# Designing a minibinder for a DUF3347 domain-containing protein

The binder covers a loop and an adjoining helix on its target, a DUF3347 domain-containing protein. This surface mixes leucines and methionines with charged side chains.

Target sequence: MKSRFKKMYVACVIGFMLVSCQLSQGQDNAQAQRDRLFKAYMEVKKDITDENFAGAKENVVQLEKEVQNFRLKGLQLDDMMRLKKVSQTMKADAAGLKSAQDMKAMKVSFSAITQSLFTIMETMKCTDEAVYLQYCPMEKAYWLSYDKEIENPYAASMRNCGQLVKGMATEDYPEPVACH

Starting binder: ASPEERRRQRALKRRLRKVQRGLRAMARAGEPVADDIERAEFLYALANDDSEELDDLEGAARTLEQIV

Predicted complex (target, then binder):
Amino acid sequence: MKSRFKKMYVACVIGFMLVSCQLSQGQDNAQAQRDRLFKAYMEVKKDITDENFAGAKENVVQLEKEVQNFRLKGLQLDDMMRLKKVSQTMKADAAGLKSAQDMKAMKVSFSAITQSLFTIMETMKCTDEAVYLQYCPMEKAYWLSYDKEIENPYAASMRNCGQLVKGMATEDYPEPVACH
Amino acid sequence: ASPEERRRQRALKRRLRKVQRGLRAMARAGEPVADDIERAEFLYALANDDSEELDDLEGAARTLEQIV
Repeated sequence: MKSRFKKMYVACVIGFMLVSCQLSQGQDNAQAQRDRLFKAYMEVKKDITDENFAGAKENVVQLEKEVQNFRLKGLQLDDMMRLKKVSQTMKADAAGLKSAQDMKAMKVSFSAITQSLFTIMETMKCTDEAVYLQYCPMEKAYWLSYDKEIENPYAASMRNCGQLVKGMATEDYPEPVACH
Repeated sequence: ASPEERRRQRALKRRLRKVQRGLRAMARAGEPVADDIERAEFLYALANDDSEELDDLEGAARTLEQIV
């Protein structure tokens, strides 16, 4: 329930005796999906930063699962049309990430997933924490970070190499985000 | 898909075929609905795709029905 239909505005309180303020039918609302996907993404990013290919191979399984199961929700028709291609691309890159045979291949796929993920979450307005899209021209690769400070995950010799490209829910990009 | 979801999916396809017929008639009459025809074709293709939420697709179909 918890939708904003006219008949539900009036009796909202009483209908909630059973399970408080939670989750809609099923557990897979847009916020829950986003949180699992970002968590899985950041675990793989940490493994890449640490040059831990074996750990990355383990953690990409969950990242690919979250990408494959992710559903675009609450979009107007034109955004559905635009994001359908982006979503298909992200799913293909997640499968590529899972099949990567070395760290170089993994970094390529991870950067591609980064771009698709940012586009989807930006269009859905689906983040309530500051998230930065960062880029290193030397590596020609993107990553997401919760911090504005650059910590390049792709090159241990160049951890400070990168530039801020864009952000969501940040002081410089203050668009409110409500991922329902 | 549950039996209810299959019924909704079939009903959605019928709605979209009706929308497509209406838009094509409007185009023959000279109305500028080329973008709406593309949108209807996109939604019909999605109605066969397990990866999309029926509520969202039904909402988009209502938007197109208002044009026809």

Every structure and outcome here comes from computation, not measurement. Each candidate is made from the incumbent, the best design so far, and compared with it.

## Helix 2 and the binder loop

Q: With Arg39Ile/Glu52Pro, does binding to the target strengthen or weaken?

A: It is predicted to weaken, so the incumbent stays. Binder Arg39, in helix 2, lies against target Leu77 and Met81 and pairs with Asp78, while binder loop residue Glu52 grazes target Leu72. Losing the salt bridge may matter, but the candidate cannot be placed reliably.

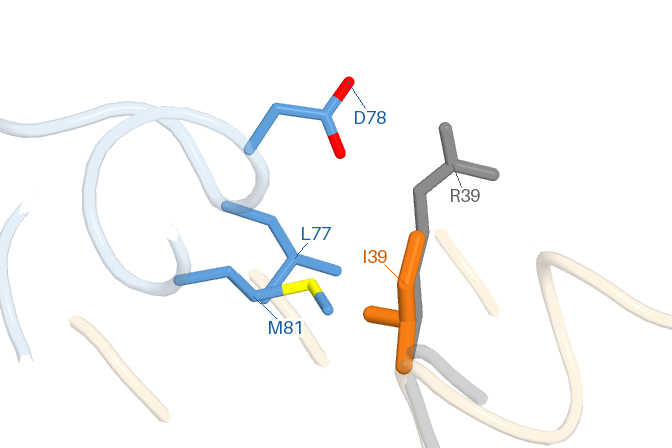
Arg39Ile laid onto the incumbent's pose, with the old side chain gray, the new one orange, and target Leu77, Asp78 and Met81 blue. Dashes in these pictures mark polar contacts in a single prediction; the discussion ignores those that don't recur across predictions.

Q: Is Asp50Pro/Ser51Asp a tighter or looser binder?

A: Tighter, as modelled, and both mutations are kept. The binder loop gives up Ser51's backbone hydrogen bond to target Arg71, while Asp56 in helix 3 gains contact with target Met80. These contacts do not clearly explain the improvement.

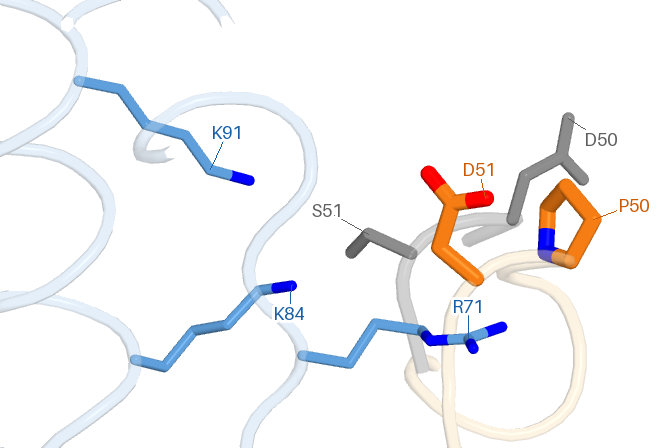
Asp50Pro/Ser51Asp with target Arg71, Lys84 and Lys91.

Q: What is the predicted effect of Glu38Tyr/Leu46Met?

A: Negligible, so neither is kept. Before and after, these helix 2 positions touch target Met81 and Lys84, respectively.

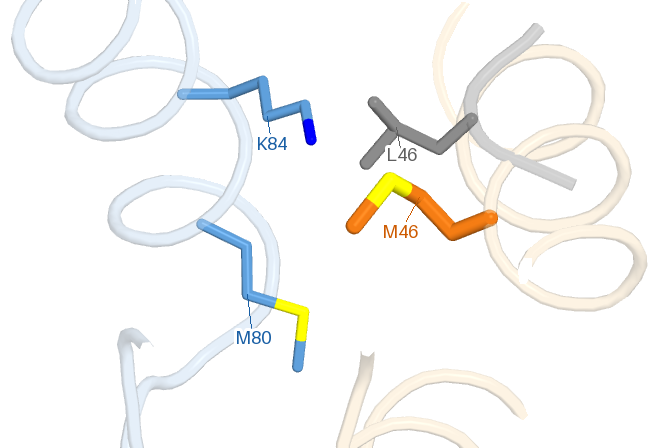
Leu46Met with target Met80 and Lys84.

Q: How should Asp35Arg affect complex formation?

A: It is predicted to favor it, and is kept. In helix 2, Asp35 has no stable partner, whereas Arg35 forms a salt bridge with target Asp78, a plausible source of the gain. The binder also shifts, pairing its Asp51 with target Arg71.

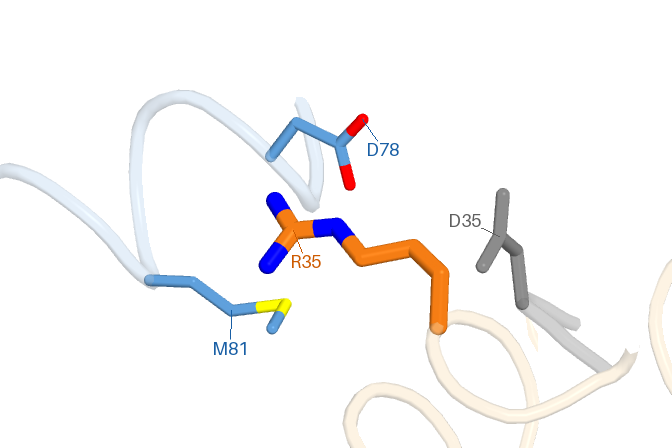
Asp35Arg with target Asp78 and Met81.

Q: Does Leu43Val/Glu52Asp outperform the incumbent?

A: No, it is predicted to be on par, and is set aside. The smaller Val43 only brushes target Leu77. Asp52 pairs with target Arg71 but lacks Glu52's bonds to target Leu72 and Lys84. The binder shifts, and new helix 3 contacts may compensate.

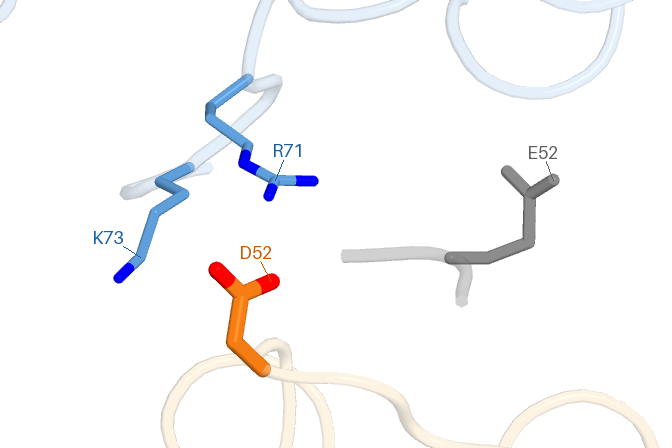
Glu52Asp with target Arg71 and Lys73, the old binder laid onto the new pose.

## Around the target's hydrophobic patch

Q: Is Leu46Met/Glu52Val/Ala60His bad news for binding?

A: No, predicted binding rises sharply, and all three are kept. In a shifted pose, Met46 meets target Lys84. Val52 trades a salt bridge for packing against target Leu72 and Met80, and makes a backbone hydrogen bond to target Arg71. In helix 3, where Ala60 scarcely reaches the target, His60 hydrogen-bonds to target Leu75's backbone and rests against Gln76, Leu77 and Met80. Fuller hydrophobic coverage probably helps, though no single mutation can be credited.

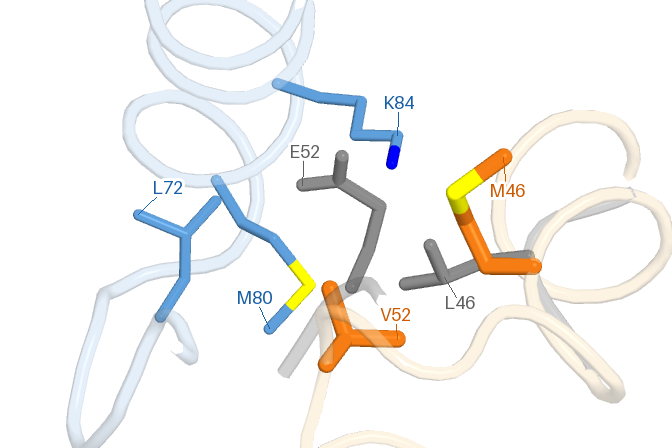
Leu46Met/Glu52Val with target Leu72, Met80 and Lys84, the old binder laid onto the new pose.

Q: Does binding improve or worsen with Arg35Met/Phe42Tyr?

A: It is expected to worsen greatly, so the incumbent stays. Met35 loses the salt bridge to target Asp78. Phe42, in helix 2, spans target Leu77, Met80, Met81 and Lys84, but Tyr42 keeps only Met81, hydrogen-bonding to its backbone. Either loss could contribute.

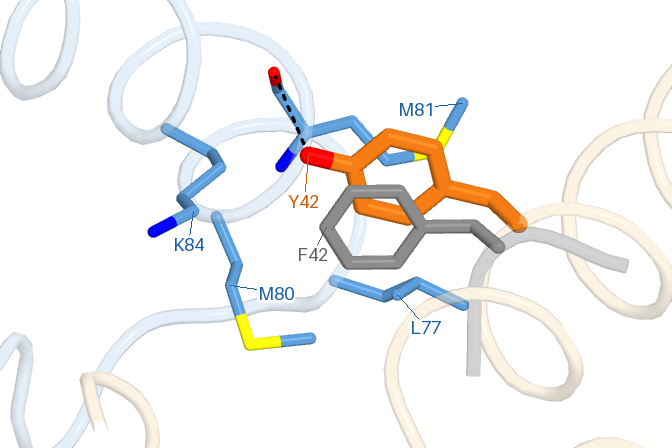
Phe42Tyr with target Leu77, Met80, Met81 and Lys84.

Q: Does Phe42Pro/Asp49Ser/Asp51Asn bind more tightly or more loosely?

A: Far more loosely, by prediction, and it is dropped. No dependable pose emerges. The mutations remove the aromatic ring and the loop charges that pair with target Lys84 and Lys91, and proline may distort helix 2.

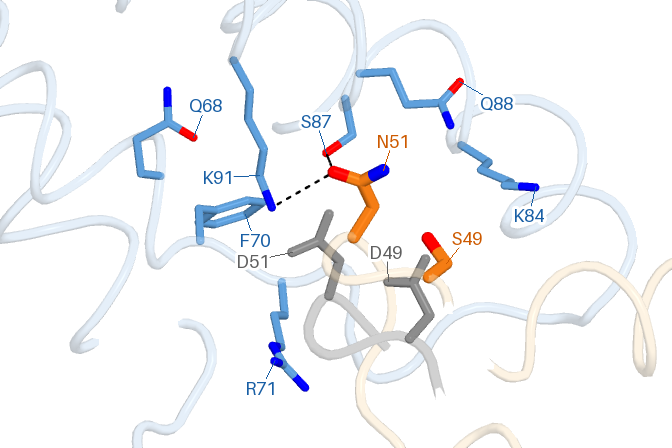
Asp49Ser/Asp51Asn with target Arg71, Lys84, Ser87 and Lys91.

Q: Briefly, what is the predicted consequence of Phe42Lys/Asp51Thr/Asp55Phe?

A: Steep decline, so the incumbent stays. Binder Asp55 has no lasting contact to lose, but Lys42 puts charge at a position facing hydrophobic residues, and Thr51 cannot form salt bridges with the target lysines. The candidate's placement is uncertain, so these explanations are tentative.

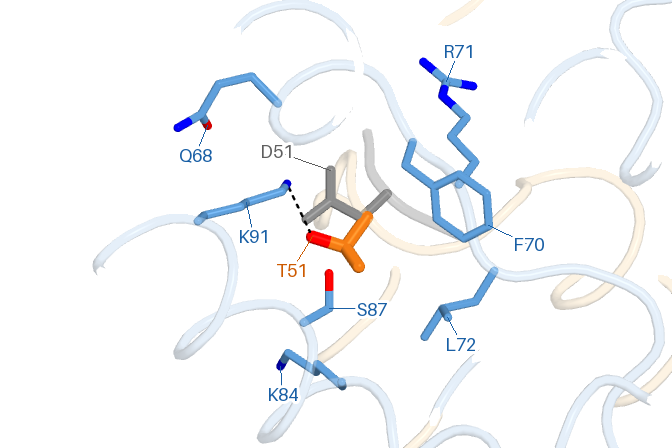
Asp51Thr with target Leu72, Lys84 and Lys91.

Q: What should Asp51Glu/Glu53Tyr do to complex formation?

A: It is predicted to promote it, and both are kept. The longer Glu51 retains the backbone bond to target Leu72 and salt bridges to Lys84 and Lys91, adding packing against Leu72 and a hydrogen bond to Ser87. Tyr53 exchanges salt bridges with target Arg71 and Lys73 for packing across Arg71, Leu72 and Lys73. Both may improve the fit.

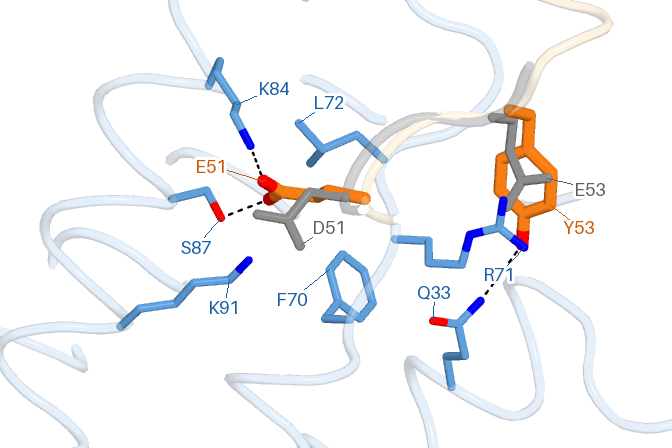
Asp51Glu/Glu53Tyr with target Arg71, Leu72, Lys84, Ser87 and Lys91.

Q: Is it fair to say Leu43Phe beats the incumbent?

A: No, it underperforms in the prediction and is dropped. Leu43 touches target Leu77, and Phe43 also reaches Met80 and Met81. However, binder Phe42 loses target Leu77 and Met80, suggesting that the neighboring rings compete.

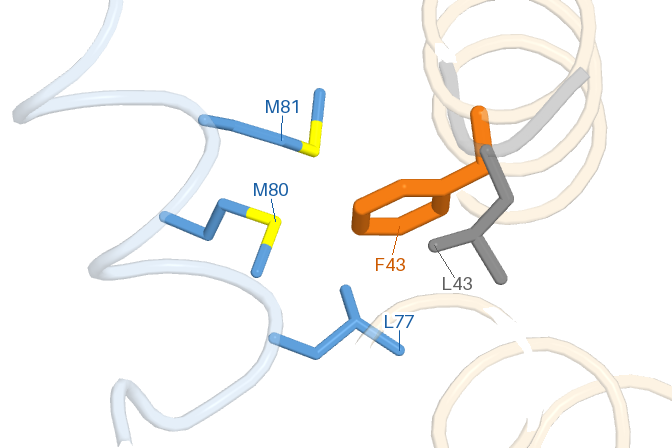
Leu43Phe with target Leu77, Met80 and Met81.

Q: Does Phe42Leu/Glu51Ile/His60Ile spell trouble?

A: Yes, predicted binding suffers badly, and none is kept. Leu42 covers less of the patch, Ile51 loses the salt bridges to target Lys84 and Lys91, and Ile60 loses the hydrogen bond to target Leu75. The binder shifts, and its arginines release target Asp78. The causes cannot be separated.

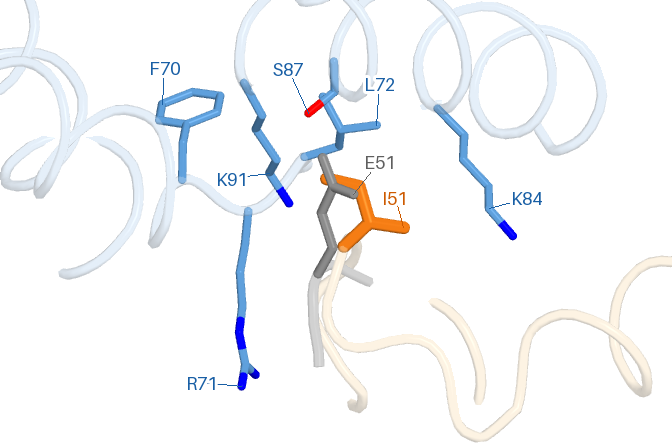
Glu51Ile with target Leu72, Lys84, Ser87 and Lys91.

## The target's loop and nearby lysines

Q: Does binding get stronger or weaker with Tyr53Asn?

A: Much weaker, as computed, so Tyr53 stays. The small, polar Asn53 merely skims target Leu72 and Lys73, and binder Val52 loses its backbone hydrogen bond to target Arg71. The ring's packing may help hold the two loops together.

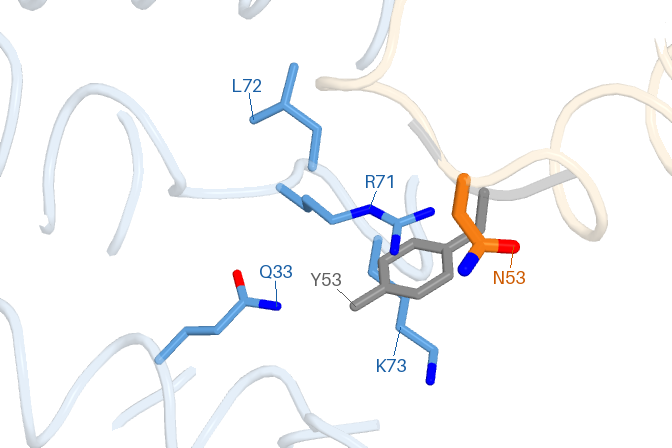
Tyr53Asn with target Arg71, Leu72 and Lys73.

Q: Is Glu51Asp/Tyr53Met/His60Ala tighter or looser than the incumbent?

A: Far looser, as modelled, and it is dropped. Asp51 keeps its salt bridges but loses target Ser87, and Ala60 loses target Leu75 and Gln76. Met53 still lies along the target loop, yet binder Pro50 and Val52 lose their backbone bonds to target Arg71. The losses probably add up.

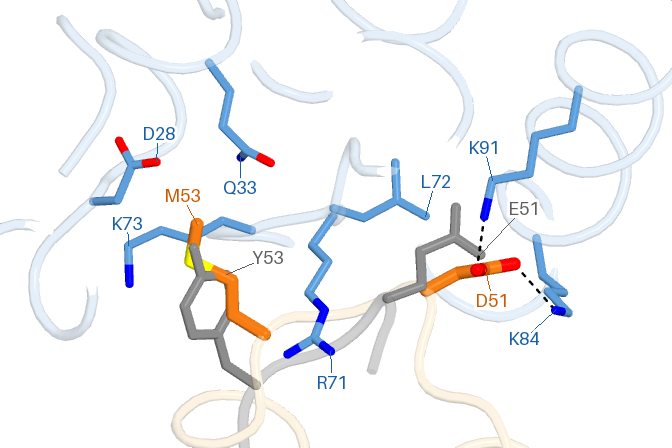
Glu51Asp/Tyr53Met with target Arg71, Leu72, Lys73, Lys84 and Lys91.

Q: What does Tyr53Arg mean for predicted binding?

A: Decline. Tyr53 stays. Arg53 retains packing only against target Lys73 and brings positive charge close to Arg71 and Lys73, which probably repel it.

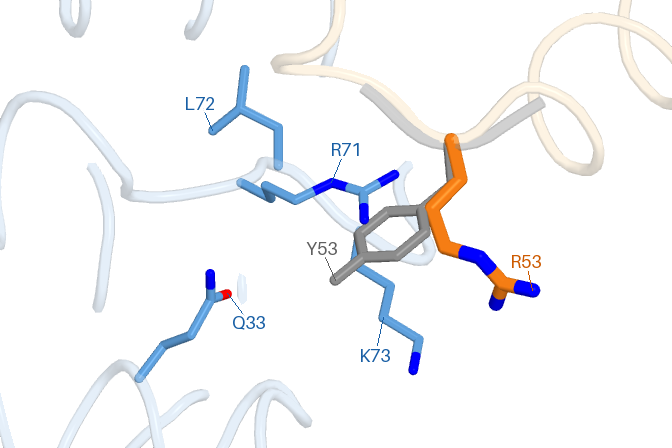
Tyr53Arg with target Arg71, Leu72 and Lys73.

Q: What is the forecast for complex formation with Glu51Trp?

A: It is predicted to be disfavored, so Glu51 stays. Trp51 keeps the backbone bond to target Leu72 and packs widely, reaching Met80 and Leu83. That apparently cannot replace the salt bridges to target Lys84 and Lys91 and the hydrogen bond to Ser87.

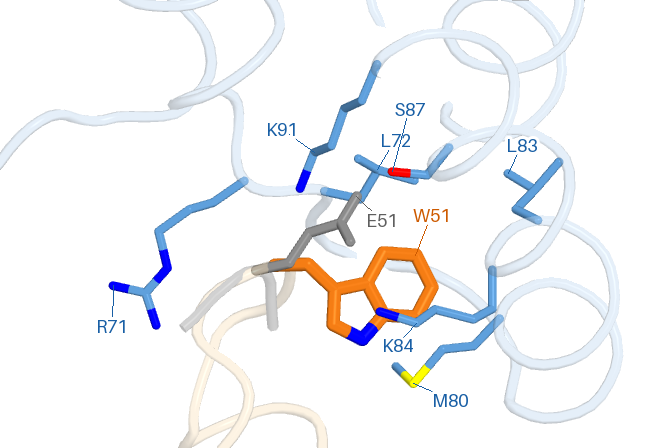
Glu51Trp with target Leu72, Met80, Leu83, Lys84, Ser87 and Lys91.

Q: Does Phe42Ile/Glu51Asn outdo the incumbent?

A: No, it is predicted to fall far short, and is dropped. Ile42 touches only target Met81. Asn51 hydrogen-bonds to target Lys91 and the backbones of target Gln68 and Phe70, but forms no salt bridge. Lost packing and lost charge may both count.

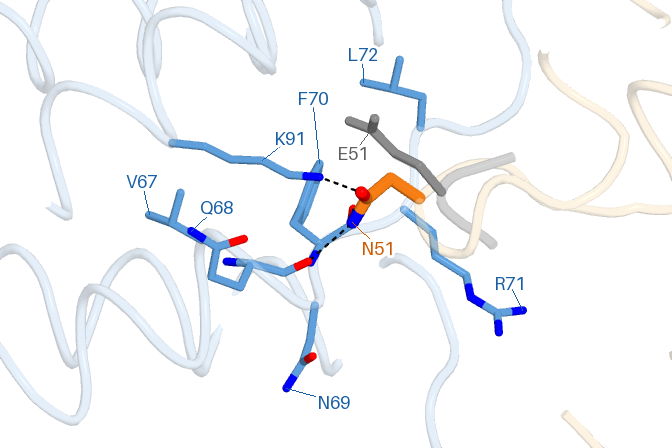
Glu51Asn with target Gln68, Phe70, Leu72 and Lys91.

Q: Frankly, is Tyr53Trp bad news?

A: Yes, predicted binding suffers, and Tyr53 stays. Trp53 contacts target Arg71 and Lys73 but misses Leu72, and binder Val52 again loses its backbone bond. The larger ring seems to fit less well.

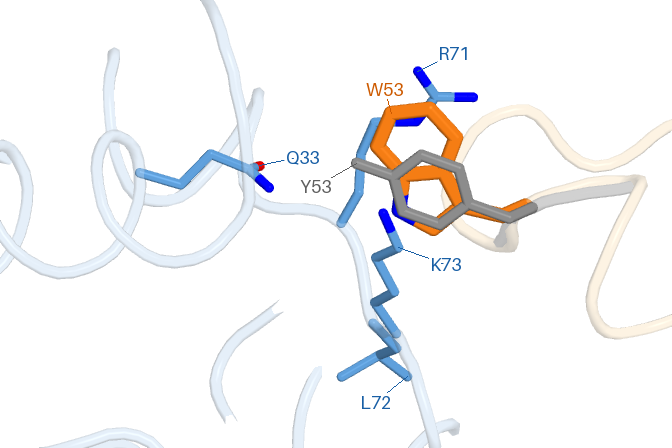
Tyr53Trp with target Arg71, Leu72 and Lys73.

## The whole interface

The best design carries Asp35Arg/Leu46Met/Asp50Pro/Ser51Glu/Glu52Val/Glu53Tyr/Ala60His. It ranks far above the start, with a confidently predicted interface.

Final binder: ASPEERRRQRALKRRLRKVQRGLRAMARAGEPVARDIERAEFLYAMANDPEVYLDDLEGHARTLEQIV

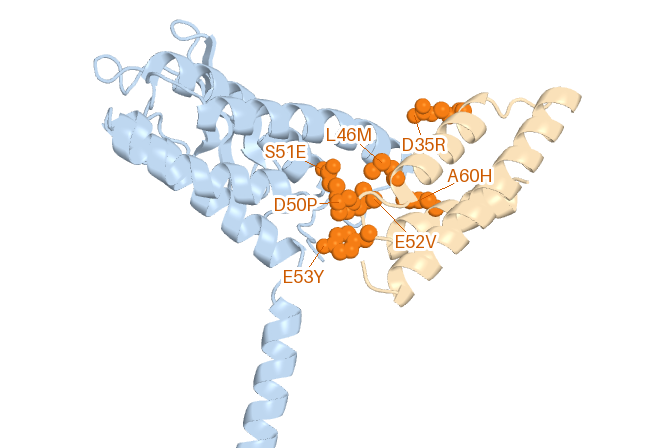
The final complex, with the target pale blue, the binder pale orange, and side chains that differ from the start as orange spheres.

On the target's Leu77, Met80 and Met81 patch, the predictions favor phenylalanine at binder position 42, with a modest aliphatic neighbor such as Leu43. Around it, they favor arginines at 35 and 39 to pair with target Asp78, and histidine at 60 to reach target Leu75's backbone. The evidence for positions 39, 42 and 60 comes only from combined mutations.

In the binder loop, they favor glutamate at 51 for target Lys84, Ser87 and Lys91, and tyrosine at 53 along target Arg71 to Lys73, with the backbone of binder residues 50 to 52 hydrogen-bonded to the target loop. They argue against replacing Phe42, crowding it with a second ring at 43, removing the negative charge at 51, or putting a small polar, positive or oversized side chain at 53.